A loop proline, met by two tyrosines and a glutamine from the binder, was the landmark of this site on the antibiotic biosynthesis monooxygenase of a Gemmatimonadota bacterium. The binder was a 120-residue nanobody. All structures and binding outcomes here were computed predictions, untested by experiment.

Target: MRSRPLHSEGSSSSRRRCLAITRINQFQAKPGEAAALREFLRSVIGLIRDAPGCRSCELLSQHDDPTRLAIIEVWDSIDAHQAAASGIPPTLLKRAQTLFAGPAQGAYYDPVSEEATHD

Starting nanobody: QLQLVESGGGLVQPGGSLRLSCAASGFTFSHHDMAWVRQPHGKGLEYIAQILGPGPFIYYSDSVKGRFTISRDNAKNTLYLQMNSLKPEDTAMYYCAKSSPNKEDGGIYKGQGTQVTVSS

Predicted structure:
């Protein structure tokens, strides 16, 4: 039962167990607001790290420019990420709007398959 | 085919309001961060509002903060910009933009735009 999706043949190998989706968000704080943005993002991470489907979540500060921050998140699926993100209180997000210097960058990333490079 | 189609622009008096819409097709709208950018005549593009993912993070430029509201309806594949307290300096071509580092263009895709003119 475990490892058996509804396929016509192919015996039951568990080939897709490691597939996850990575979400990377990048932000930039206004001058003088780097610490405030960092604390805000830390609180957001605290809310989503325990959400269903979150495998990991890490806040990063750019080494040469502390106004630039990134969050790297690994999720079971895009749907899991979106459900968790929709649960963040809107009032928390509204308070942070004054901290951003510009638009954020964000995207989902698939792992690069090792089967394509080795087999 | 990926398309973004803006509508709702027009001529309005100072202090007036407009609601812009952007109909999206050819991609999974809910999975993408969306933005409004504008270009006043003879000037560069200005990012004025952005909404990430399903909408948890919202950015506004200082020039529109408090007057404009970005929103999205993922069921209708539509992005909105409610513009209140319009000023002559808001006169510009307004574009809906898909802000994504995908293979198609390396960063940003925008539609053809809708003109907003604020004048007495």
């Amino acid at each position: 039962m475990r490892s058996r999706p509804l396929h016509s043949e192919g015996s039951s190998s568990s080939r897709r167990r490691c597939l996850a989706i990575t979400r990377i968000n990048q932000f930039q704080a206004k001058p003088g607001e780097a610490a405030a943005l960092r604390e805000f993002l830390r609180s957001v991470i605290g809310l989503i790290r325990d959400a269903p489907g979150c495998r990991s979540c890490e806040l990063l500060s750019q080494h040469d420019d502390p106004t630039r921050l990134a969050i790297i998140e690994v999720w079971d699926s895009i749907d899991a990420h979106q459900a968790a993100a929709s649960g963040i209180p809107p009032t928390l997000l509204k308070r942070a709007q004054t901290l951003f210097a510009g638009p954020a960058q964000g995207a989902y990333y698939d792992p690069v398959s090792e089967e394509a490079t080795h087999d | 085919q990926l398309q973004l189609v803006e509508s709702g622009g027009g001529l309005v008096q100072p202090g007036g309001s407009l609601r812009l819409s952007c109909a999206a097709s050819g991609f999974t709208f809910s999975h993408h961060d969306m933005a409004w950018v504008r270009q006043p005549h003879g000037k560069g593009l200005e990012y004025i509002a952005q909404i990430l993912g399903p909408g948890p993070f919202i950015y506004y430029s200082d020039s529109v903060k408090g007057r404009f509201t970005i929103s999205r309806d993922n069921a209708k594949n539509t992005l909105y910009l409610q513009m209140n307290s319009l000023k002559p300096e808001d006169t510009a071509m307004y574009y809906c933009a898909k802000s994504s580092p995908n293979k198609e263009d390396g960063g940003i895709y925008k539609g053809q735009g809708t003109q907003v003119t604020v004048s007495s």

Numbering runs sequentially along each chain, not by an antibody scheme. The proline was target P103, against which the nanobody laid Y47, Q50 and Y59. Binder F57 sat among the target's hydrophobic F27, F40, L41, V44 and L93, while binder D33 and D62 formed salt bridges with target R23 and K30. Each mutant was compared with the baseline, the best design up to that point.

## Mutant 1: positions 53 and 54

Modelling placed G53->P/P54->G above the starting design, and it became the baseline. Binder G53 had lacked a steady contact, whereas the new proline rested against target Q82 and Y108. Binder P54 had leaned on target Q82 and A85, and its replacement only grazed Q82 and S86. Moving the proline may have suited the turn to the target helix, though neither edit could be credited alone.

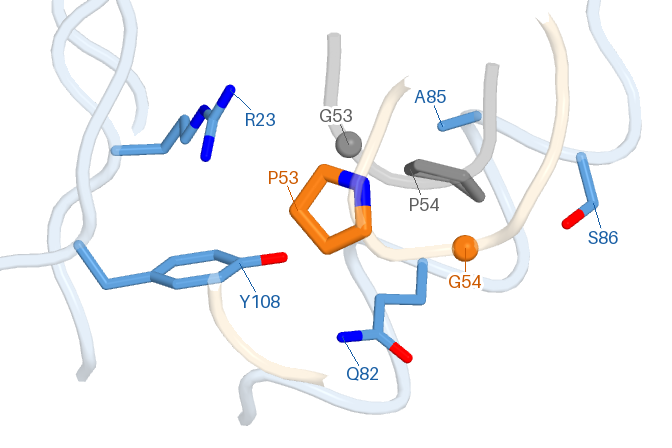
G53->P/P54->G beside target R23, Q82, A85, S86 and Y108, with old side chains gray, new ones orange and target residues blue. Here and below, any dashes link polar atoms that lie close in one sampled model; a bond that most other predictions lack is treated as absent in the text.

## Mutant 2: positions 102 and 103

With N102->Y/K103->Y, the baseline's predicted affinity was retained. Binder N102 had lain against target Y109 and hydrogen-bonded to it, while binder K103 had no regular partner. Neither tyrosine found a lasting contact, so the asparagine's bond appeared dispensable. The edits were not kept.

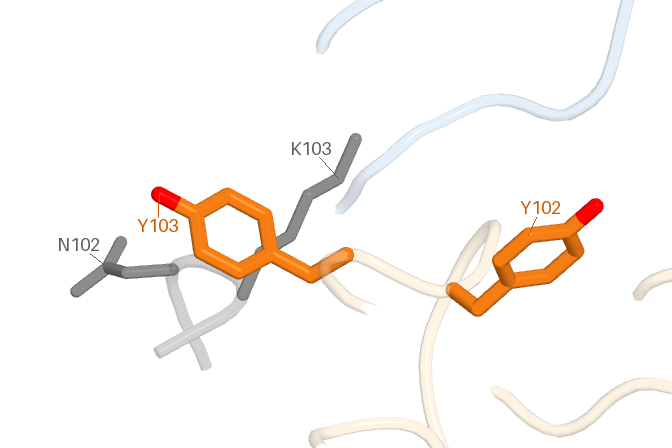
N102->Y/K103->Y, with the old binder laid onto the new pose and no target residue near enough to draw.

## Mutant 3: positions 99 and 102

S99->T/N102->I made predicted binding no different and was set aside. The binder gave up a faint touch between its S99 and target Q105, and again lost the bond to target Y109. Neither new side chain engaged the target, which suggested that these positions contributed little.

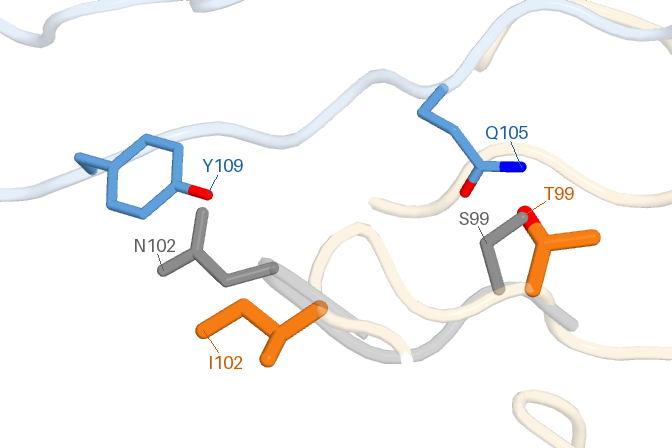
S99->T/N102->I with target Q105 and Y109.

## Mutant 4: position 56

For the P56->A mutant, predicted affinity fell relative to the baseline. Binder P56 had covered A85 and S86 on the target helix, but alanine reached only S86. The backbone hydrogen bond from binder Y60 to target Q97 also went. The proline ring probably supplied useful nonpolar surface, loop stiffness or both.

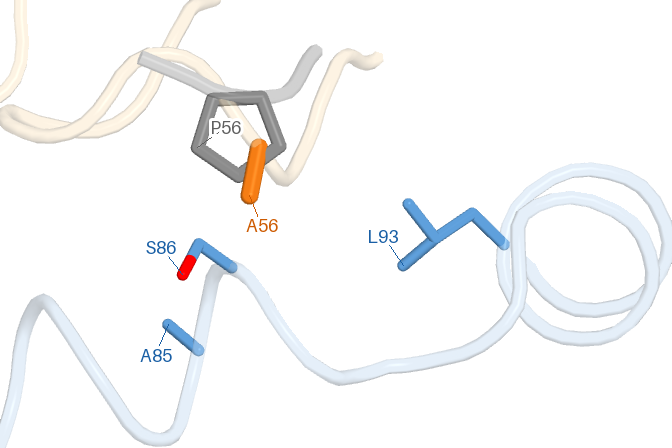
P56->A with target A85, S86 and L93.

## Mutant 5: position 52

Introduced into this binder, L52->Q was neutral for predicted binding. The leucine had only skimmed target R23 and A85, whereas the glutamine's amide hydrogen-bonded to target N25. Binder D33 gained a bond to the backbone of target G106, but binder Y60 lost its bond to target Q97, and the packing of binder P53 and P56 shifted. Gains and losses may have cancelled, and the baseline kept leucine.

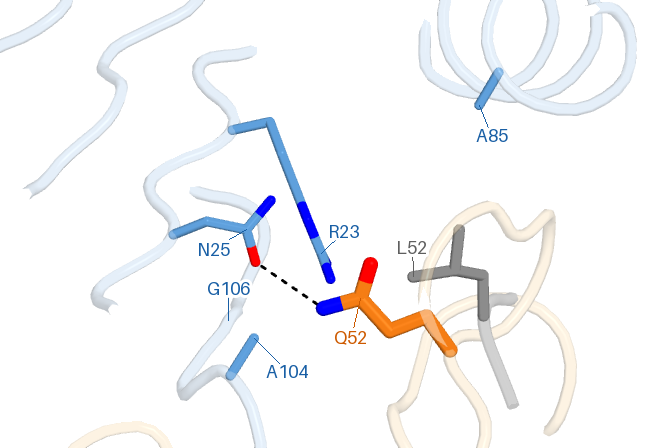
L52->Q with target R23, N25, A85, A104 and G106.

## Mutant 6: position 59

The calculation put Y59->I far below the baseline. The tyrosine had lain across target G102 and P103, and with isoleucine the nanobody could not be placed reliably. Flat aromatic rings stack well on proline and on the exposed backbone of glycine, and a short, branched side chain presumably could not do the same.

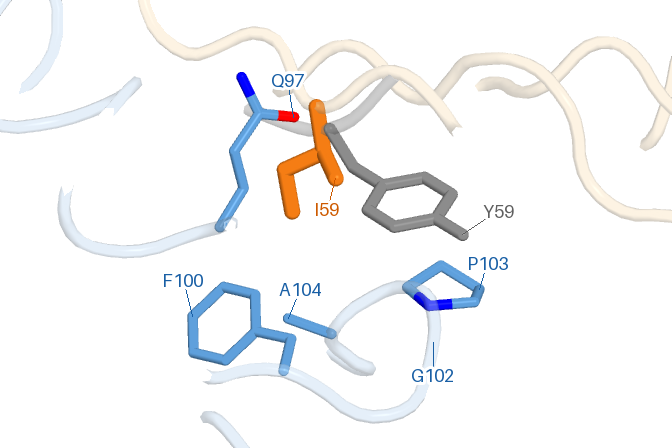
Y59->I laid onto the earlier design's pose, with target Q97, F100, G102, P103 and A104.

## Mutant 7: position 101

Expected affinity held steady with P101->F, which was not adopted. Binder P101 had merely brushed target A107, and phenylalanine settled against nothing. In this baseline there was apparently little contact to lose at that position.

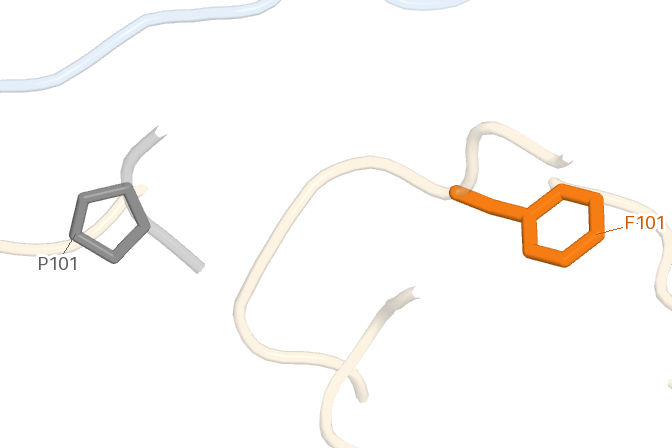
P101->F, with the old binder superposed on the new pose and no target residue within drawing range.

## Mutant 8: position 108

I108->D made predicted binding stronger and joined the baseline. Neither side chain kept a contact with the target, so direct interactions did not explain the gain. Elsewhere, binder Y59 reached target F100, and binder D62 recovered the salt bridge to target K30 that the first mutant had lost. That bridge had also returned with P56->A, so it was no sure sign of improvement.

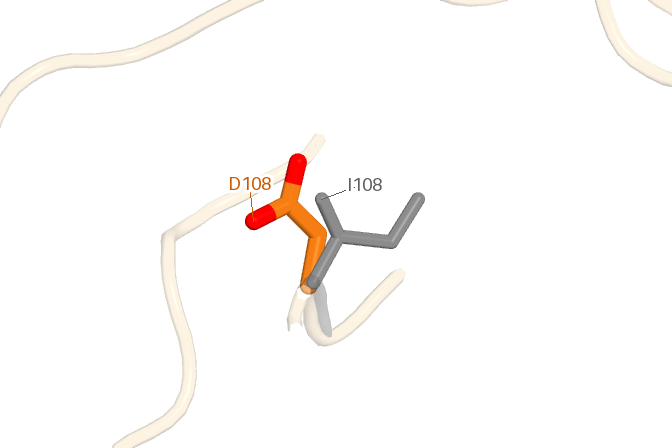
I108->D, with no target residue close enough to show.

## Mutant 9: positions 52 and 107

For L52->Q/G107->I, computed affinity rose, and both edits were carried forward. Binder Q52 again replaced a glancing contact with a hydrogen bond to target N25, and binder D33 again bonded to the backbone of target G106. Binder P56 gained target I88 and binder F57 gained target F27, although binder P53 loosened from target Q82 and Y108.

Binder position 107 had no persistent contact before or after. Since L52->Q alone had been neutral, the gain may have depended indirectly on the new isoleucine, on the binder's neighbouring D108, or on both.

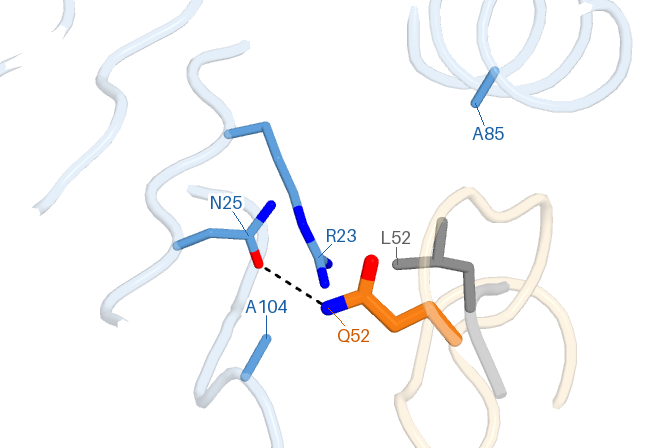
L52->Q with target R23, N25, A85 and A104.

## Mutant 10: positions 53 and 56

P53->S/P56->T was a neutral change for modelled binding and was not kept. Serine hydrogen-bonded to target Q82 and Y108, which binder P53 had by then only grazed. Threonine held target A85 but lost the reach of binder P56 to target I88 and L93. The new polar bonds may have paid for the lost hydrophobic packing.

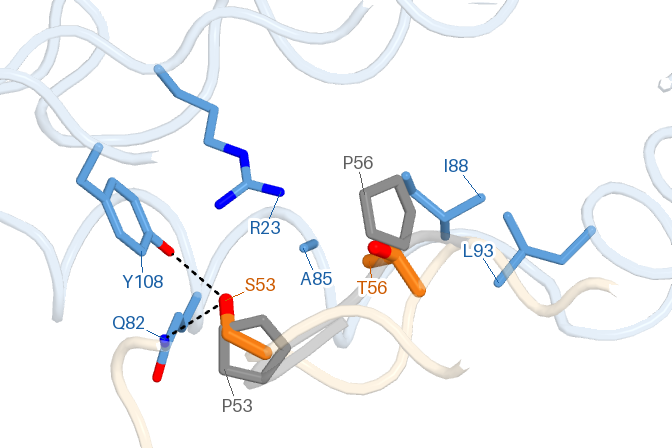
P53->S/P56->T with target R23, Q82, A85, I88, L93 and Y108.

## Mutant 11: positions 52 and 101

Prediction ranked Q52->Y/P101->T far below the baseline. Tyrosine preserved the hydrogen bond to target N25, but binder D33, P56 and F57 lost the contacts they had gained in mutant 9. Binder P101 by now lay along target Q105, G106 and A107, and threonine missed A107. A bulky ring may have pushed its neighbours out of place, or the proline may have mattered more in this baseline. The pair did not separate these explanations.

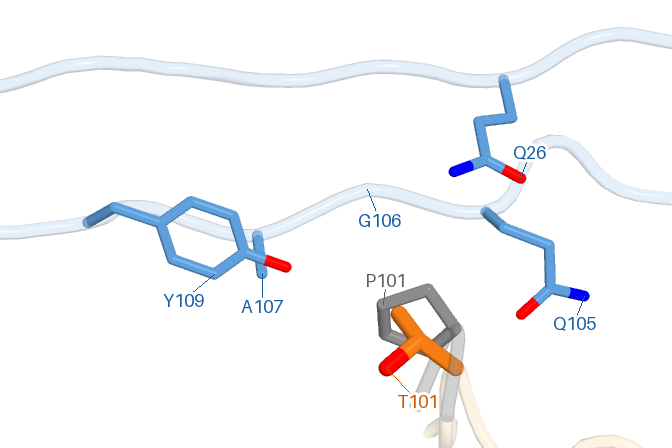
P101->T with target Q26, Q105, G106, A107 and Y109.

## Mutant 12: positions 58 and 106

Predicted affinity diminished with the binder edits I58->H/G106->S. Histidine, like isoleucine, hardly met target Q97, while serine turned a faint contact with target Q105 into a hydrogen bond. These contacts did not account for the decline. A conformational cost within the nanobody was possible, since glycine permits backbone angles that serine disfavors.

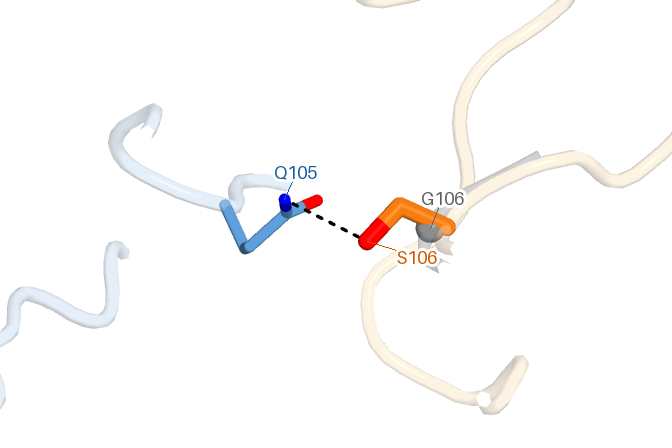
Binder G106->S with target Q105.

## Mutant 13: positions 54 and 101

G54->H/P101->I made modelled binding much weaker. Histidine pressed against target Q82 and S86, which glycine had only skimmed, and hydrogen-bonded to Q82. Isoleucine kept target Q105 but lost target G106 and A107, and binder F57 parted from target L93. Replacing binder P101 was common to this large drop and that of mutant 11, although filling the glycine position could also have distorted the turn leading to binder F57.

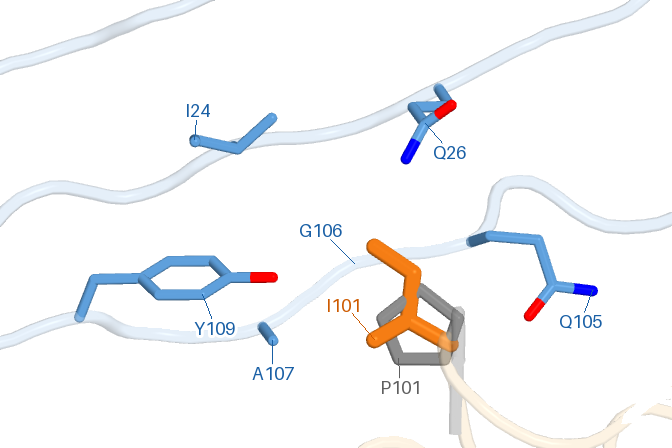
P101->I with target I24, Q26, Q105, G106, A107 and Y109.

## Mutant 14: position 59

For Y59->K, expected affinity fell far below the baseline's. No trustworthy placement of the nanobody emerged, so the lysine's contacts could not be read. Like isoleucine, it offered no ring to lay over target G102 and P103, the simplest explanation for both results. Repulsion from target K30 might have added to the cost.

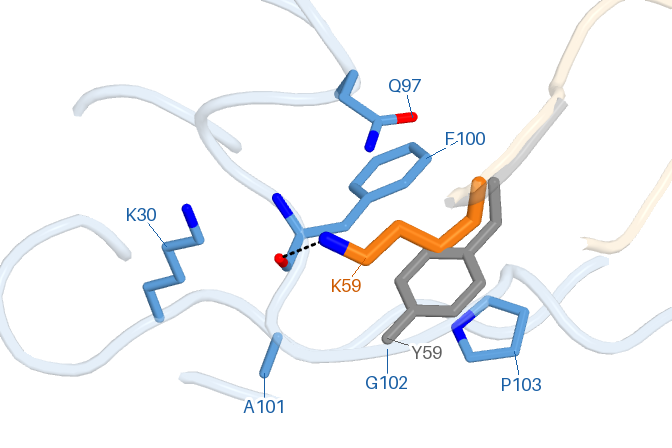
Y59->K with target K30, Q97, F100, A101, G102 and P103.

## Mutant 15: position 59

Placed in the baseline, Y59->W was neutral for predicted binding. Tryptophan covered target G102 and P103 as tyrosine had, and extended to target F100. This supported the idea that the loop needed an aromatic face, with no evident reward for a larger one. Tyrosine stayed.

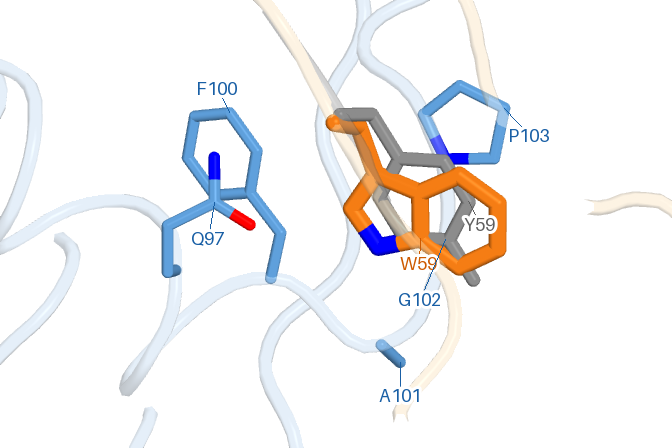
Y59->W with target Q97, F100, A101, G102 and P103.

## Mutant 16: positions 53 and 59

Modelling placed P53->Y/Y59->W below the baseline. Tryptophan spread over target F100 through P103 and bonded to the F100 backbone. Binder Y53, replacing a lightly engaged proline, lay against target Y108 and made a backbone hydrogen bond to target R23. However, binder D33 lost its salt bridge to that arginine, and binder S30 and H31 let go of target Q82 and I78. Because Y59->W alone had been neutral, the likely cause was the bulky tyrosine at 53, by itself or in combination.

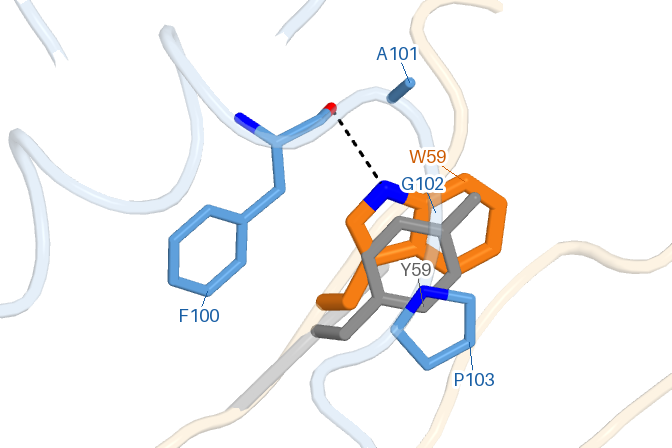
Y59->W with target F100, A101, G102 and P103.

## What the target wanted

The best design was mutant 9, which carried L52->Q/G53->P/P54->G/G107->I/I108->D and was predicted to bind far better than the start.

Final nanobody: QLQLVESGGGLVQPGGSLRLSCAASGFTFSHHDMAWVRQPHGKGLEYIAQIQPGGPFIYYSDSVKGRFTISRDNAKNTLYLQMNSLKPEDTAMYYCAKSSPNKEDGIDYKGQGTQVTVSS

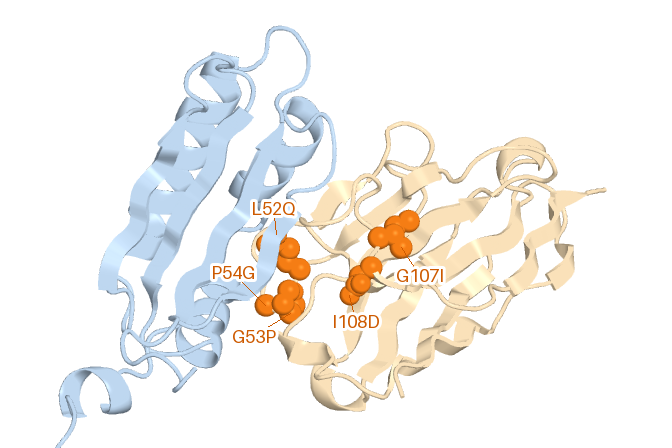
The whole final complex, with the target pale blue, the binder pale orange and side chains that differ from the start as orange spheres.

The predictions favored an aromatic residue, tyrosine or tryptophan, at binder position 59 over target G102 and P103. They also favored a compact turn against the target helix, with proline at 53, glycine at 54 and proline at 56, although serine at 53 and threonine at 56 were tolerated together. In the best design, binder Q52 offered an amide to target N25, and binder P101 lay along the target strand from Q105 to A107. Aspartate at binder position 108 helped without a direct contact.

The rest of the modelled interface came from positions that were never edited. Binder F57 filled the hydrophobic patch around target F27, F40 and L93, and binder Y47 and Q50 flanked target P103. Binder S30, H31 and K65 met target Q82, I78 and Q97, while the binder's acidic D33 and D62 paired with target R23 and K30.

In the binder, the predictions argued against losing the ring at 59 or trimming 56 to alanine. Less certainly, because the edits came in pairs, they disfavored large rings at 52 through 54, replacing P101 once it lay along the strand, and I58->H/G106->S. An added hydrogen bond was not enough on its own to raise predicted affinity.